Q: The target is an HTH domain-containing protein from Flavobacterium, and the binder is a nanobody.

Target sequence: MDIRIIIKIHDLIKAKRAGNSEDLAERLGISVRTVYNYITFMKTELNAPIAYDSQNKKYNYERECELNFRG

Starting nanobody: QLQLVESGGGLVQPGGSLRLSCEASGFTVSSNNMYWYRQAPGKQRELVAFIFYGGITYYADSVKGRFTISRDNAKNTVYLQMNSLRPEDTAIYYCAKNRDGDDFPDKYWGKGTPVTVSS

Folding the sequences together gives this model.
Amino acid sequence: MDIRIIIKIHDLIKAKRAGNSEDLAERLGISVRTVYNYITFMKTELNAPIAYDSQNKKYNYERECELNFRG
Amino acid sequence: QLQLVESGGGLVQPGGSLRLSCEASGFTVSSNNMYWYRQAPGKQRELVAFIFYGGITYYADSVKGRFTISRDNAKNTVYLQMNSLRPEDTAIYYCAKNRDGDDFPDKYWGKGTPVTVSS
Repeated sequence: MDIRIIIKIHDLIKAKRAGNSEDLAERLGISVRTVYNYITFMKTELNAPIAYDSQNKKYNYERECELNFRG
Repeated sequence: QLQLVESGGGLVQPGGSLRLSCEASGFTVSSNNMYWYRQAPGKQRELVAFIFYGGITYYADSVKGRFTISRDNAKNTVYLQMNSLRPEDTAIYYCAKNRDGDDFPDKYWGKGTPVTVSS
């Protein structure tokens, strides 16, 4: 698991530019299965409020989300 | 074969400190994402902190400023320094590592070390 991918997914969702899992997979150079696994990790472990908008076929945040990593 | 062995748990008064250790074998902690979870009686296991292979750390809001995750690569060991302990920190603490590849949401788990914070 690559923390840089988590950061990119977060930034794309926050900017309302994530699209669907296929869009993320293409943009990030990873499989759709791997995108799903990253989304699942962010939702379950980081408590990120990710929801899928089936009408617009995109991931979004249901409320404001900040992910604070320290490097 | 992968193994994670936690130690350092025990009974401590509120406001006290403990340092948990997780000694790993069968893989290198410096090349892996390492986690501390805890499970209180009757509750689901929850993430406490992690340290990723690049040294990036994360803390749950409930422990920020009180707990510090670190590692000693020469000893292949991950630590959790727990300060200003509260009764709410009472739990079994587990060390964990991601599975490799696309199965990374699943983890290898240690057997746990119990921590009791009691007035």

How does this design sit on the target?

A: All structures and binding effects here are computed, with no experimental measurements. Numbering is sequential along each chain, not by an antibody scheme.

In CDR2, F50, F52, I56 and Y58 cover target M1, I3, L46 and F69, while T57 pairs backbones with target R70. In CDR3, F104 rests on target M1, N37 and Y38, and D102 and D103 form salt bridges with target R33. CDR1 reaches target M1 and F41, and framework Y37 and L47 meet target E45.

Q: With that as the template, what does I56L/F104Y do?

A: It is predicted to impair binding. I56 originally touches target I3 and F69, and F104 lies against a target helix. Shifted branching or the added hydroxyl may fit poorly, but the variant has no reliable pose to inspect.

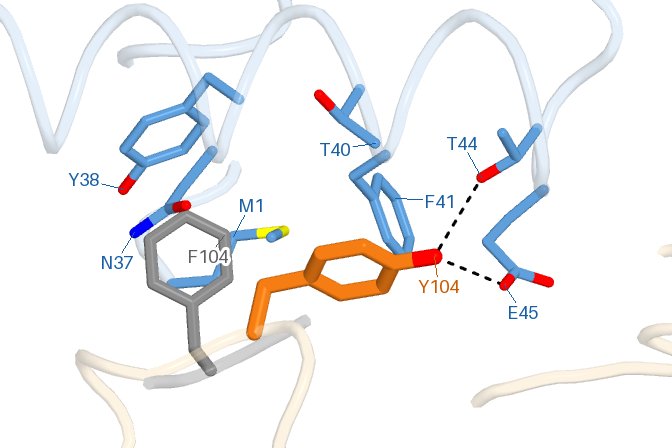
F104Y near target M1, N37, Y38 and F41, with the old side chain gray, the new orange and target residues blue. Each close-up shows one of several predicted models, with close polar atoms joined by dashes; a bond that most other predictions lack is treated as absent in the text.

Q: What about N33W/D102N?

A: This step is predicted to be neutral, so the template stays. In CDR1, W33 trades a hydrogen bond to the target M1 backbone for packing against target M1, I3, I6 and F41. Both CDR3 salt bridges disappear, so gains and losses may cancel.

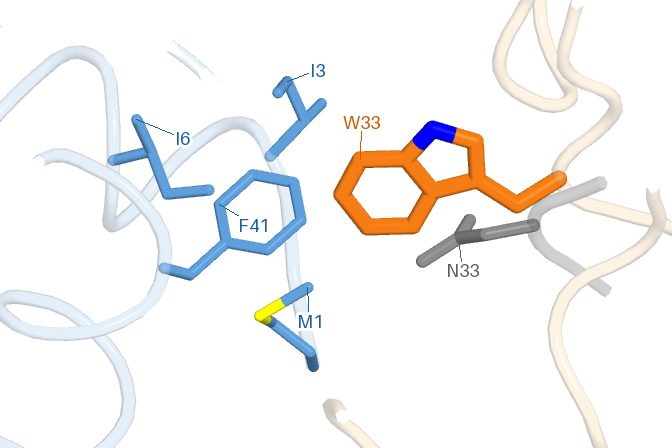
N33W with target M1, I3, I6 and F41.

Q: And G54K/Y59Q, both in CDR2?

A: Predicted binding is stronger, and this becomes the template. Neither old residue has a steady contact. Q59 now hydrogen-bonds through its backbone to target strand residue N68, which binder D61 also engages. That may outweigh placing K54 near the like charge of target R4, though neither substitution is tested alone.

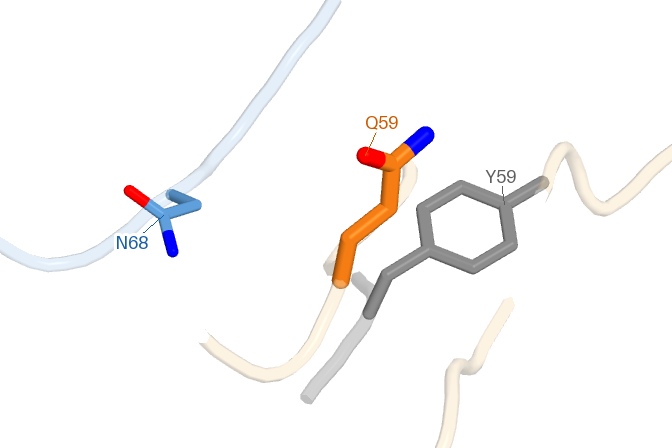
Y59Q with target N68.

Q: How does I56Y/F104Y fare?

A: It is predicted to be strongly deleterious. In the template, I56 touches target I3, and F104 sits among target M1, N37, Y38 and F41. The larger side chains might crowd these sites, but the variant cannot be placed with confidence.

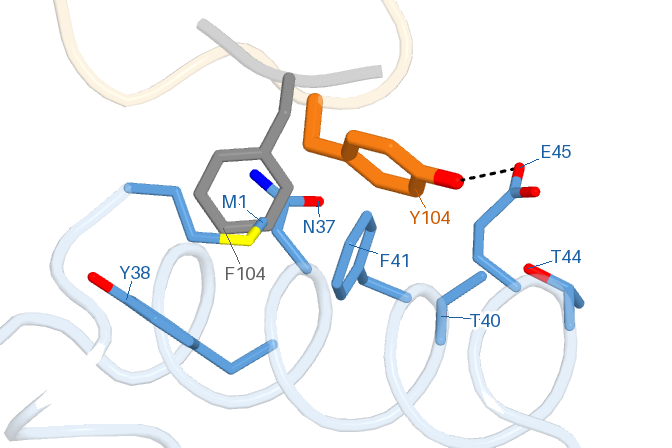
F104Y with target M1, N37, Y38 and F41.

Q: What if the pair is Y53T/I56Y?

A: Predicted binding is much weaker. Y53 only grazes target R4 beforehand, and I56 contacts target I3. With no dependable new pose, the contacts do not explain the loss.

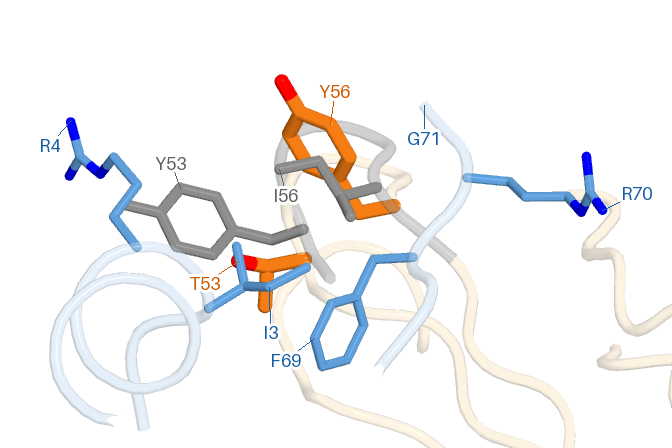
Y53T/I56Y with target I3, R4 and F69.

Q: What happens with F52M/F104H?

A: The predicted effect is strongly negative, and the pose is uncertain. F52 covers target D2 and I3 in the template. A flexible methionine there and a polar histidine at 104 plausibly supply less hydrophobic packing than the two phenyl rings.

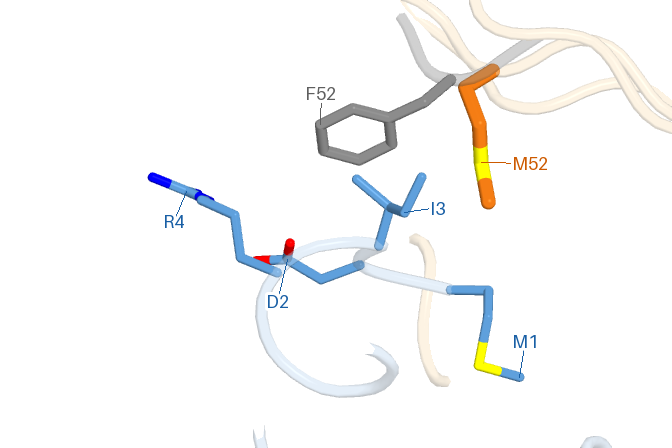
F52M with target M1, D2, I3 and R4.

Q: And F50V/F104L, which stays hydrophobic?

A: It is predicted to bind more weakly. V50 loses the ring's contacts with target M1, I3 and F41, and L104 merely brushes target N37. These smaller side chains appear too short to fill their sites.

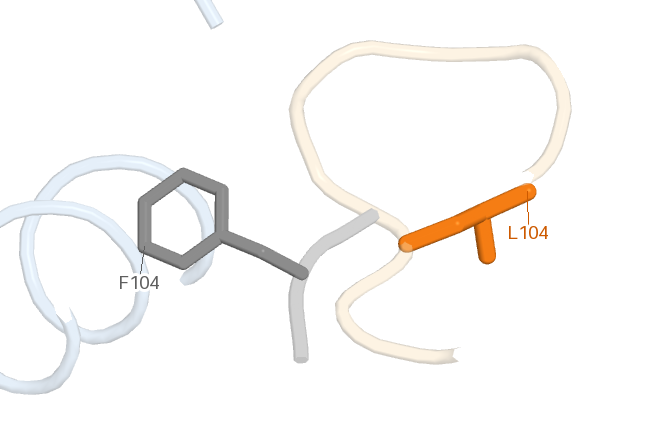
F104L, with the old binder laid onto the new pose and no target residue close enough to draw.

Q: What does Y35V/D102A do?

A: It is predicted to impair binding severely, leaving no trustworthy pose. Y35 lies against target M1 and F41, whereas D102 has no steady contact in this template. Losing the CDR1 ring is therefore the likelier cause.

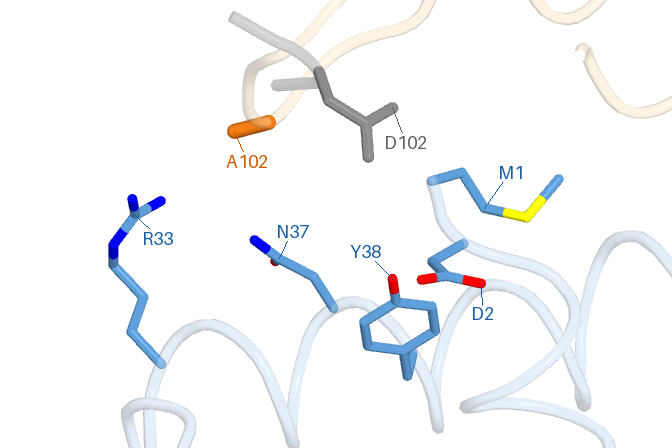
D102A, laid onto the earlier design's pose, with target R33, N37 and Y38.

Q: How about K54D/Y58F?

A: The predicted effect is negative. D54 removes the like charge near target R4 but only skims target I3, while F58 still contacts target L46 and F69. Binder Q59 loses its backbone pairing with target N68, which may contribute.

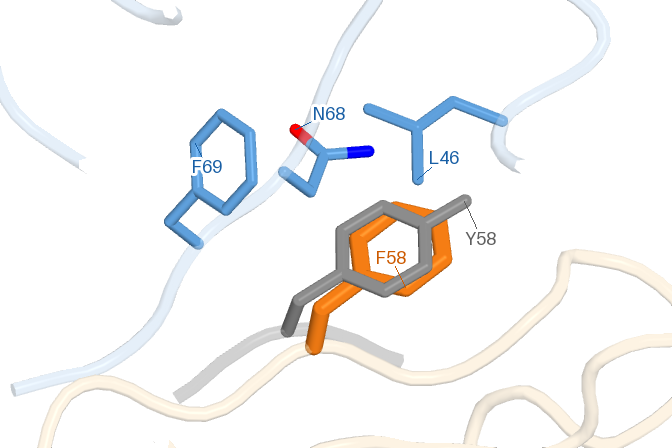
Y58F with target L46, N68 and F69.

Q: What comes of F52D/I56Y?

A: This step is predicted to be beneficial and becomes the template. D52 keeps contact with target I3 and adds a hydrogen bond to its backbone, despite the nearby negative charge of target D2. Y56 reaches beyond target I3 to R4 and G71, and binder Y53 hydrogen-bonds to target D2. Both earlier Y56 variants retain F52, so the tyrosine may need a smaller neighbor.

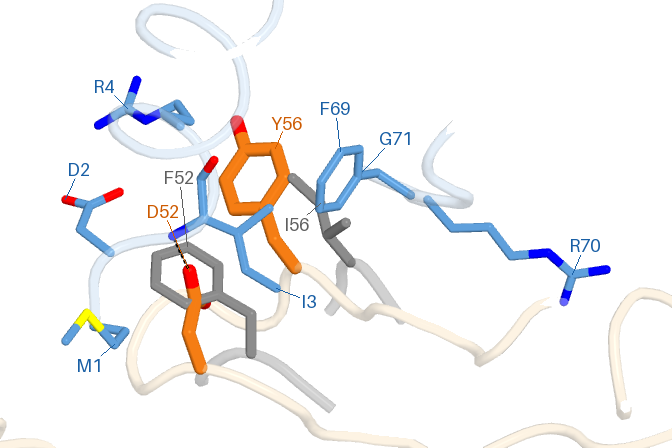
F52D/I56Y with target D2, I3, R4 and G71.

Q: And F50I/T57E?

A: It is predicted to bind more tightly, and both substitutions join the template. I50 keeps the contacts with target M1, I3 and F41. E57 preserves the backbone pairing with target R70 and now also lies against that residue, where opposite charges may help. Binder Y35 regains target M1, and binder Y37 again nestles against target E45.

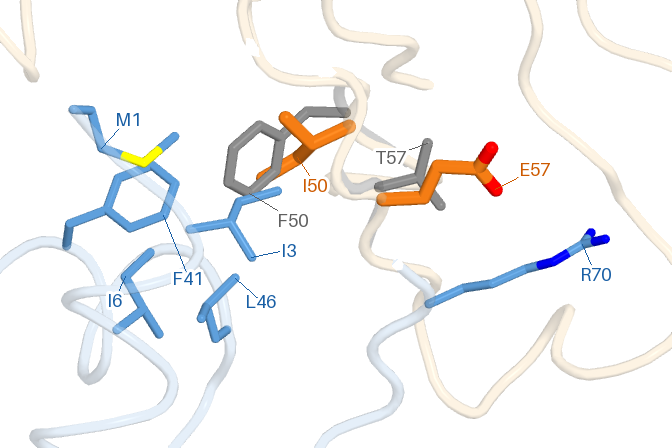
F50I/T57E with target M1, I3, F41 and R70.

Q: What does E57R/F104Y do?

A: Predicted binding is weaker. R57 keeps the same contacts but puts a positive charge beside target R70. Y104 retains target F41 but leaves M1, N37 and Y38 for T40 and a hydrogen bond to T44. Either the charge or the displaced ring could be responsible.

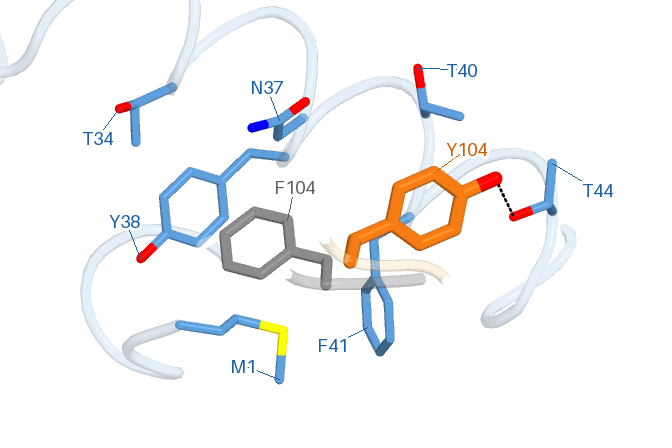
F104Y with target M1, N37, Y38, T40, F41 and T44.

Q: How does D52I/E57L fare?

A: It is predicted to be highly deleterious. Isoleucine cannot reproduce the side-chain hydrogen bond to the target I3 backbone, and leucine offers no charge to complement target R70. This is chemical inference, since the variant's placement is unresolved.

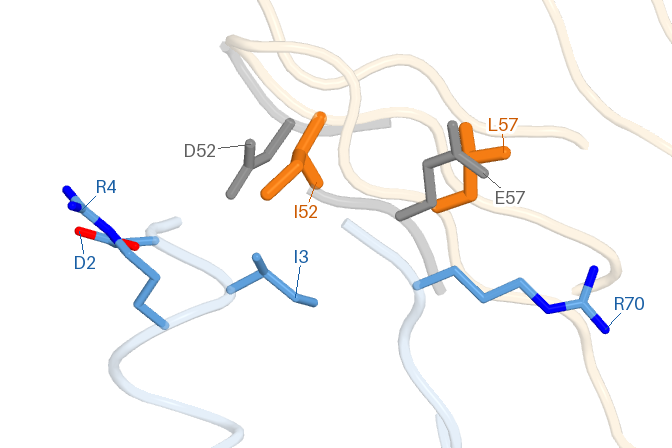
D52I/E57L with target D2, I3, R4 and R70.

Q: And Y58H/Q59L?

A: It is predicted to bind far more weakly. H58 keeps target L46 and F69 and bonds to the N68 backbone, but loses L67. Binder residues 59 and 61 both lose their hydrogen bonds to target N68. Q59 makes those through its backbone, so the side chains here probably help position the segment.

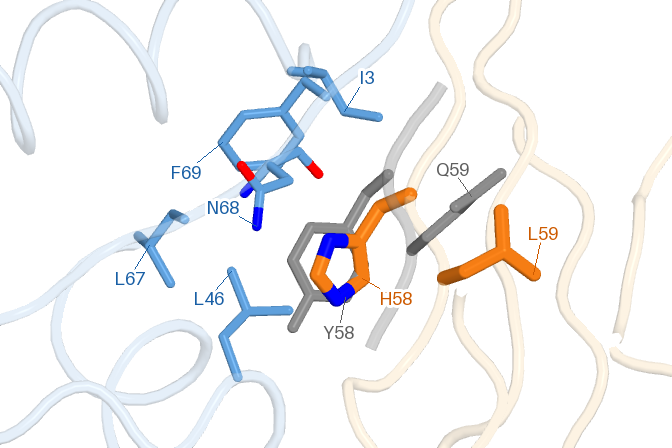
Y58H/Q59L with target L46, L67, N68 and F69.

Q: What about N33W/F104H?

A: The predicted effect is strongly negative. W33 again swaps a hydrogen bond for packing, but H104 makes no lasting contact, and binder Y35 and I50 lose target M1. Since W33 appears in a neutral step on an earlier template, suspicion falls more on H104.

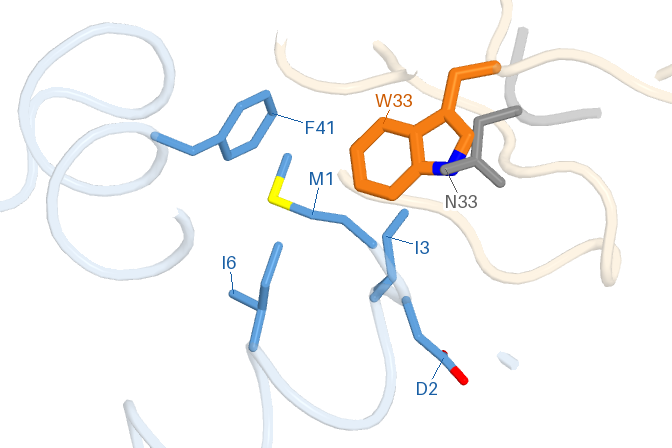
N33W with target M1, D2, I3 and F41.

Q: What happens with I50F/Y56N?

A: It is predicted to impair binding. F50 holds target I3 and F41 but loses M1, while N56 holds target I3 but loses R4 and G71. The reduced coverage is a plausible cause.

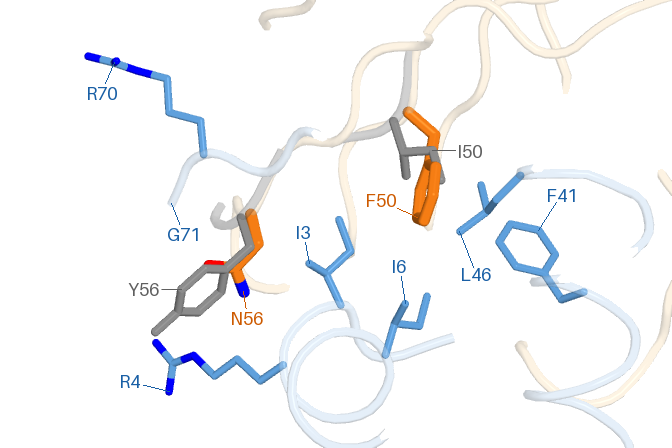
I50F/Y56N with target I3, R4, F41 and G71.

Q: And K54L/E57Y?

A: Predicted binding is much weaker. In this template K54 forms a salt bridge with target D2, whereas L54 only brushes target D2 and R4. Y57 keeps the contacts with target R70 but lacks a negative charge. Lost electrostatic attraction may explain the drop.

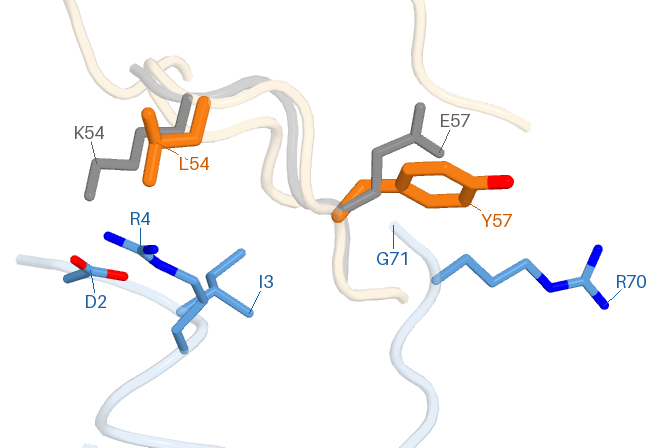
K54L/E57Y with target D2, R4 and R70.

Q: How does Y56I/F104Q do?

A: It is predicted to be deleterious. I56 touches target I3 and R4 but no longer G71, and polar Q104 keeps none of the phenylalanine's contacts. Both substitutions seem to cost packing.

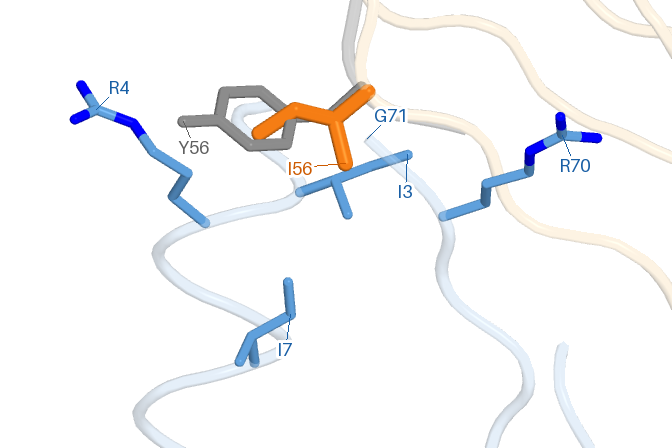
Y56I with target I3, R4 and G71.

Q: What about D52E/G101D?

A: It is predicted to impair binding greatly, with no reliable pose. The longer glutamate may miss the hydrogen bond that D52 makes to the target I3 backbone. G101 has no steady contact, but replacing it could restrict the shape of CDR3.

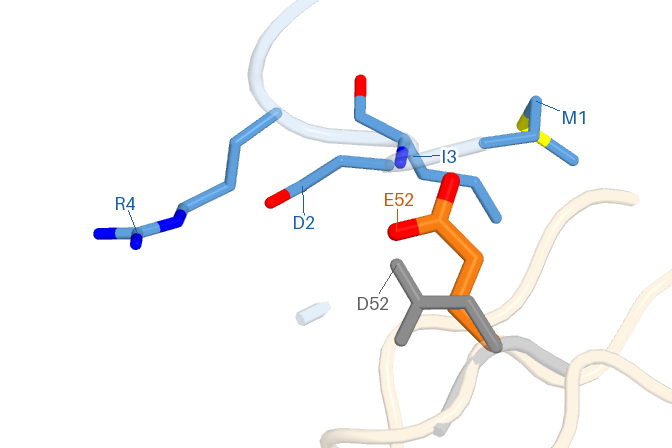
D52E, laid onto the earlier design's pose, with target M1, D2, I3 and R4.

Q: Which design ranks highest overall?

A: The template carrying F50I/F52D/G54K/I56Y/T57E/Y59Q, which is predicted to bind far more tightly than the start and has a confidently modelled interface.

Its sequence: QLQLVESGGGLVQPGGSLRLSCEASGFTVSSNNMYWYRQAPGKQRELVAIIDYKGYEYQADSVKGRFTISRDNAKNTVYLQMNSLRPEDTAIYYCAKNRDGDDFPDKYWGKGTPVTVSS

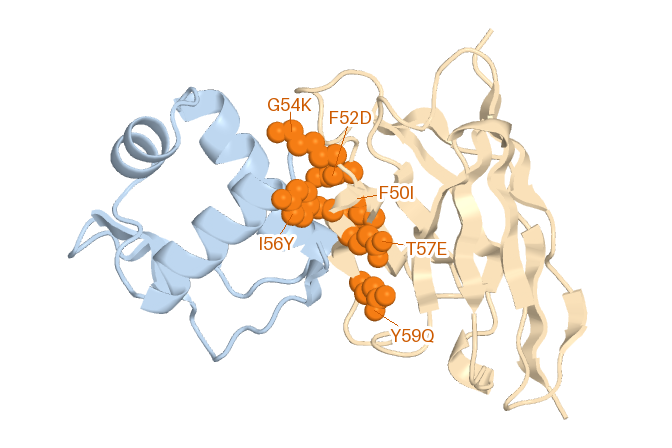
The whole final complex, with the target pale blue, the binder pale orange and side chains that differ from the start as orange spheres.

Q: What does this target want from a binder?

A: The predictions favor hydrophobic cover over target M1, I3, Y38 and F41, supplied by binder Y35, I50 and F104. Around target D2, I3 and R4, they favor a short hydrogen-bond acceptor at binder 52, a positive K54, and tyrosine at 56 when D52 accompanies it. Along the target strand from N68 to R70, they favor backbone pairing supported by an acidic E57, an aromatic Y58 and a polar Q59. Framework Y37 and L47 stay against target E45.

Substitutions come in pairs, so individual preferences remain inferences. Still, every step replacing F104 has weaker predicted binding. The predictions also argue against valine at binder 35 or 50, lengthening D52 or making it hydrophobic, removing the charges at 54 and 57, and disturbing the hydrogen bonds to target N68.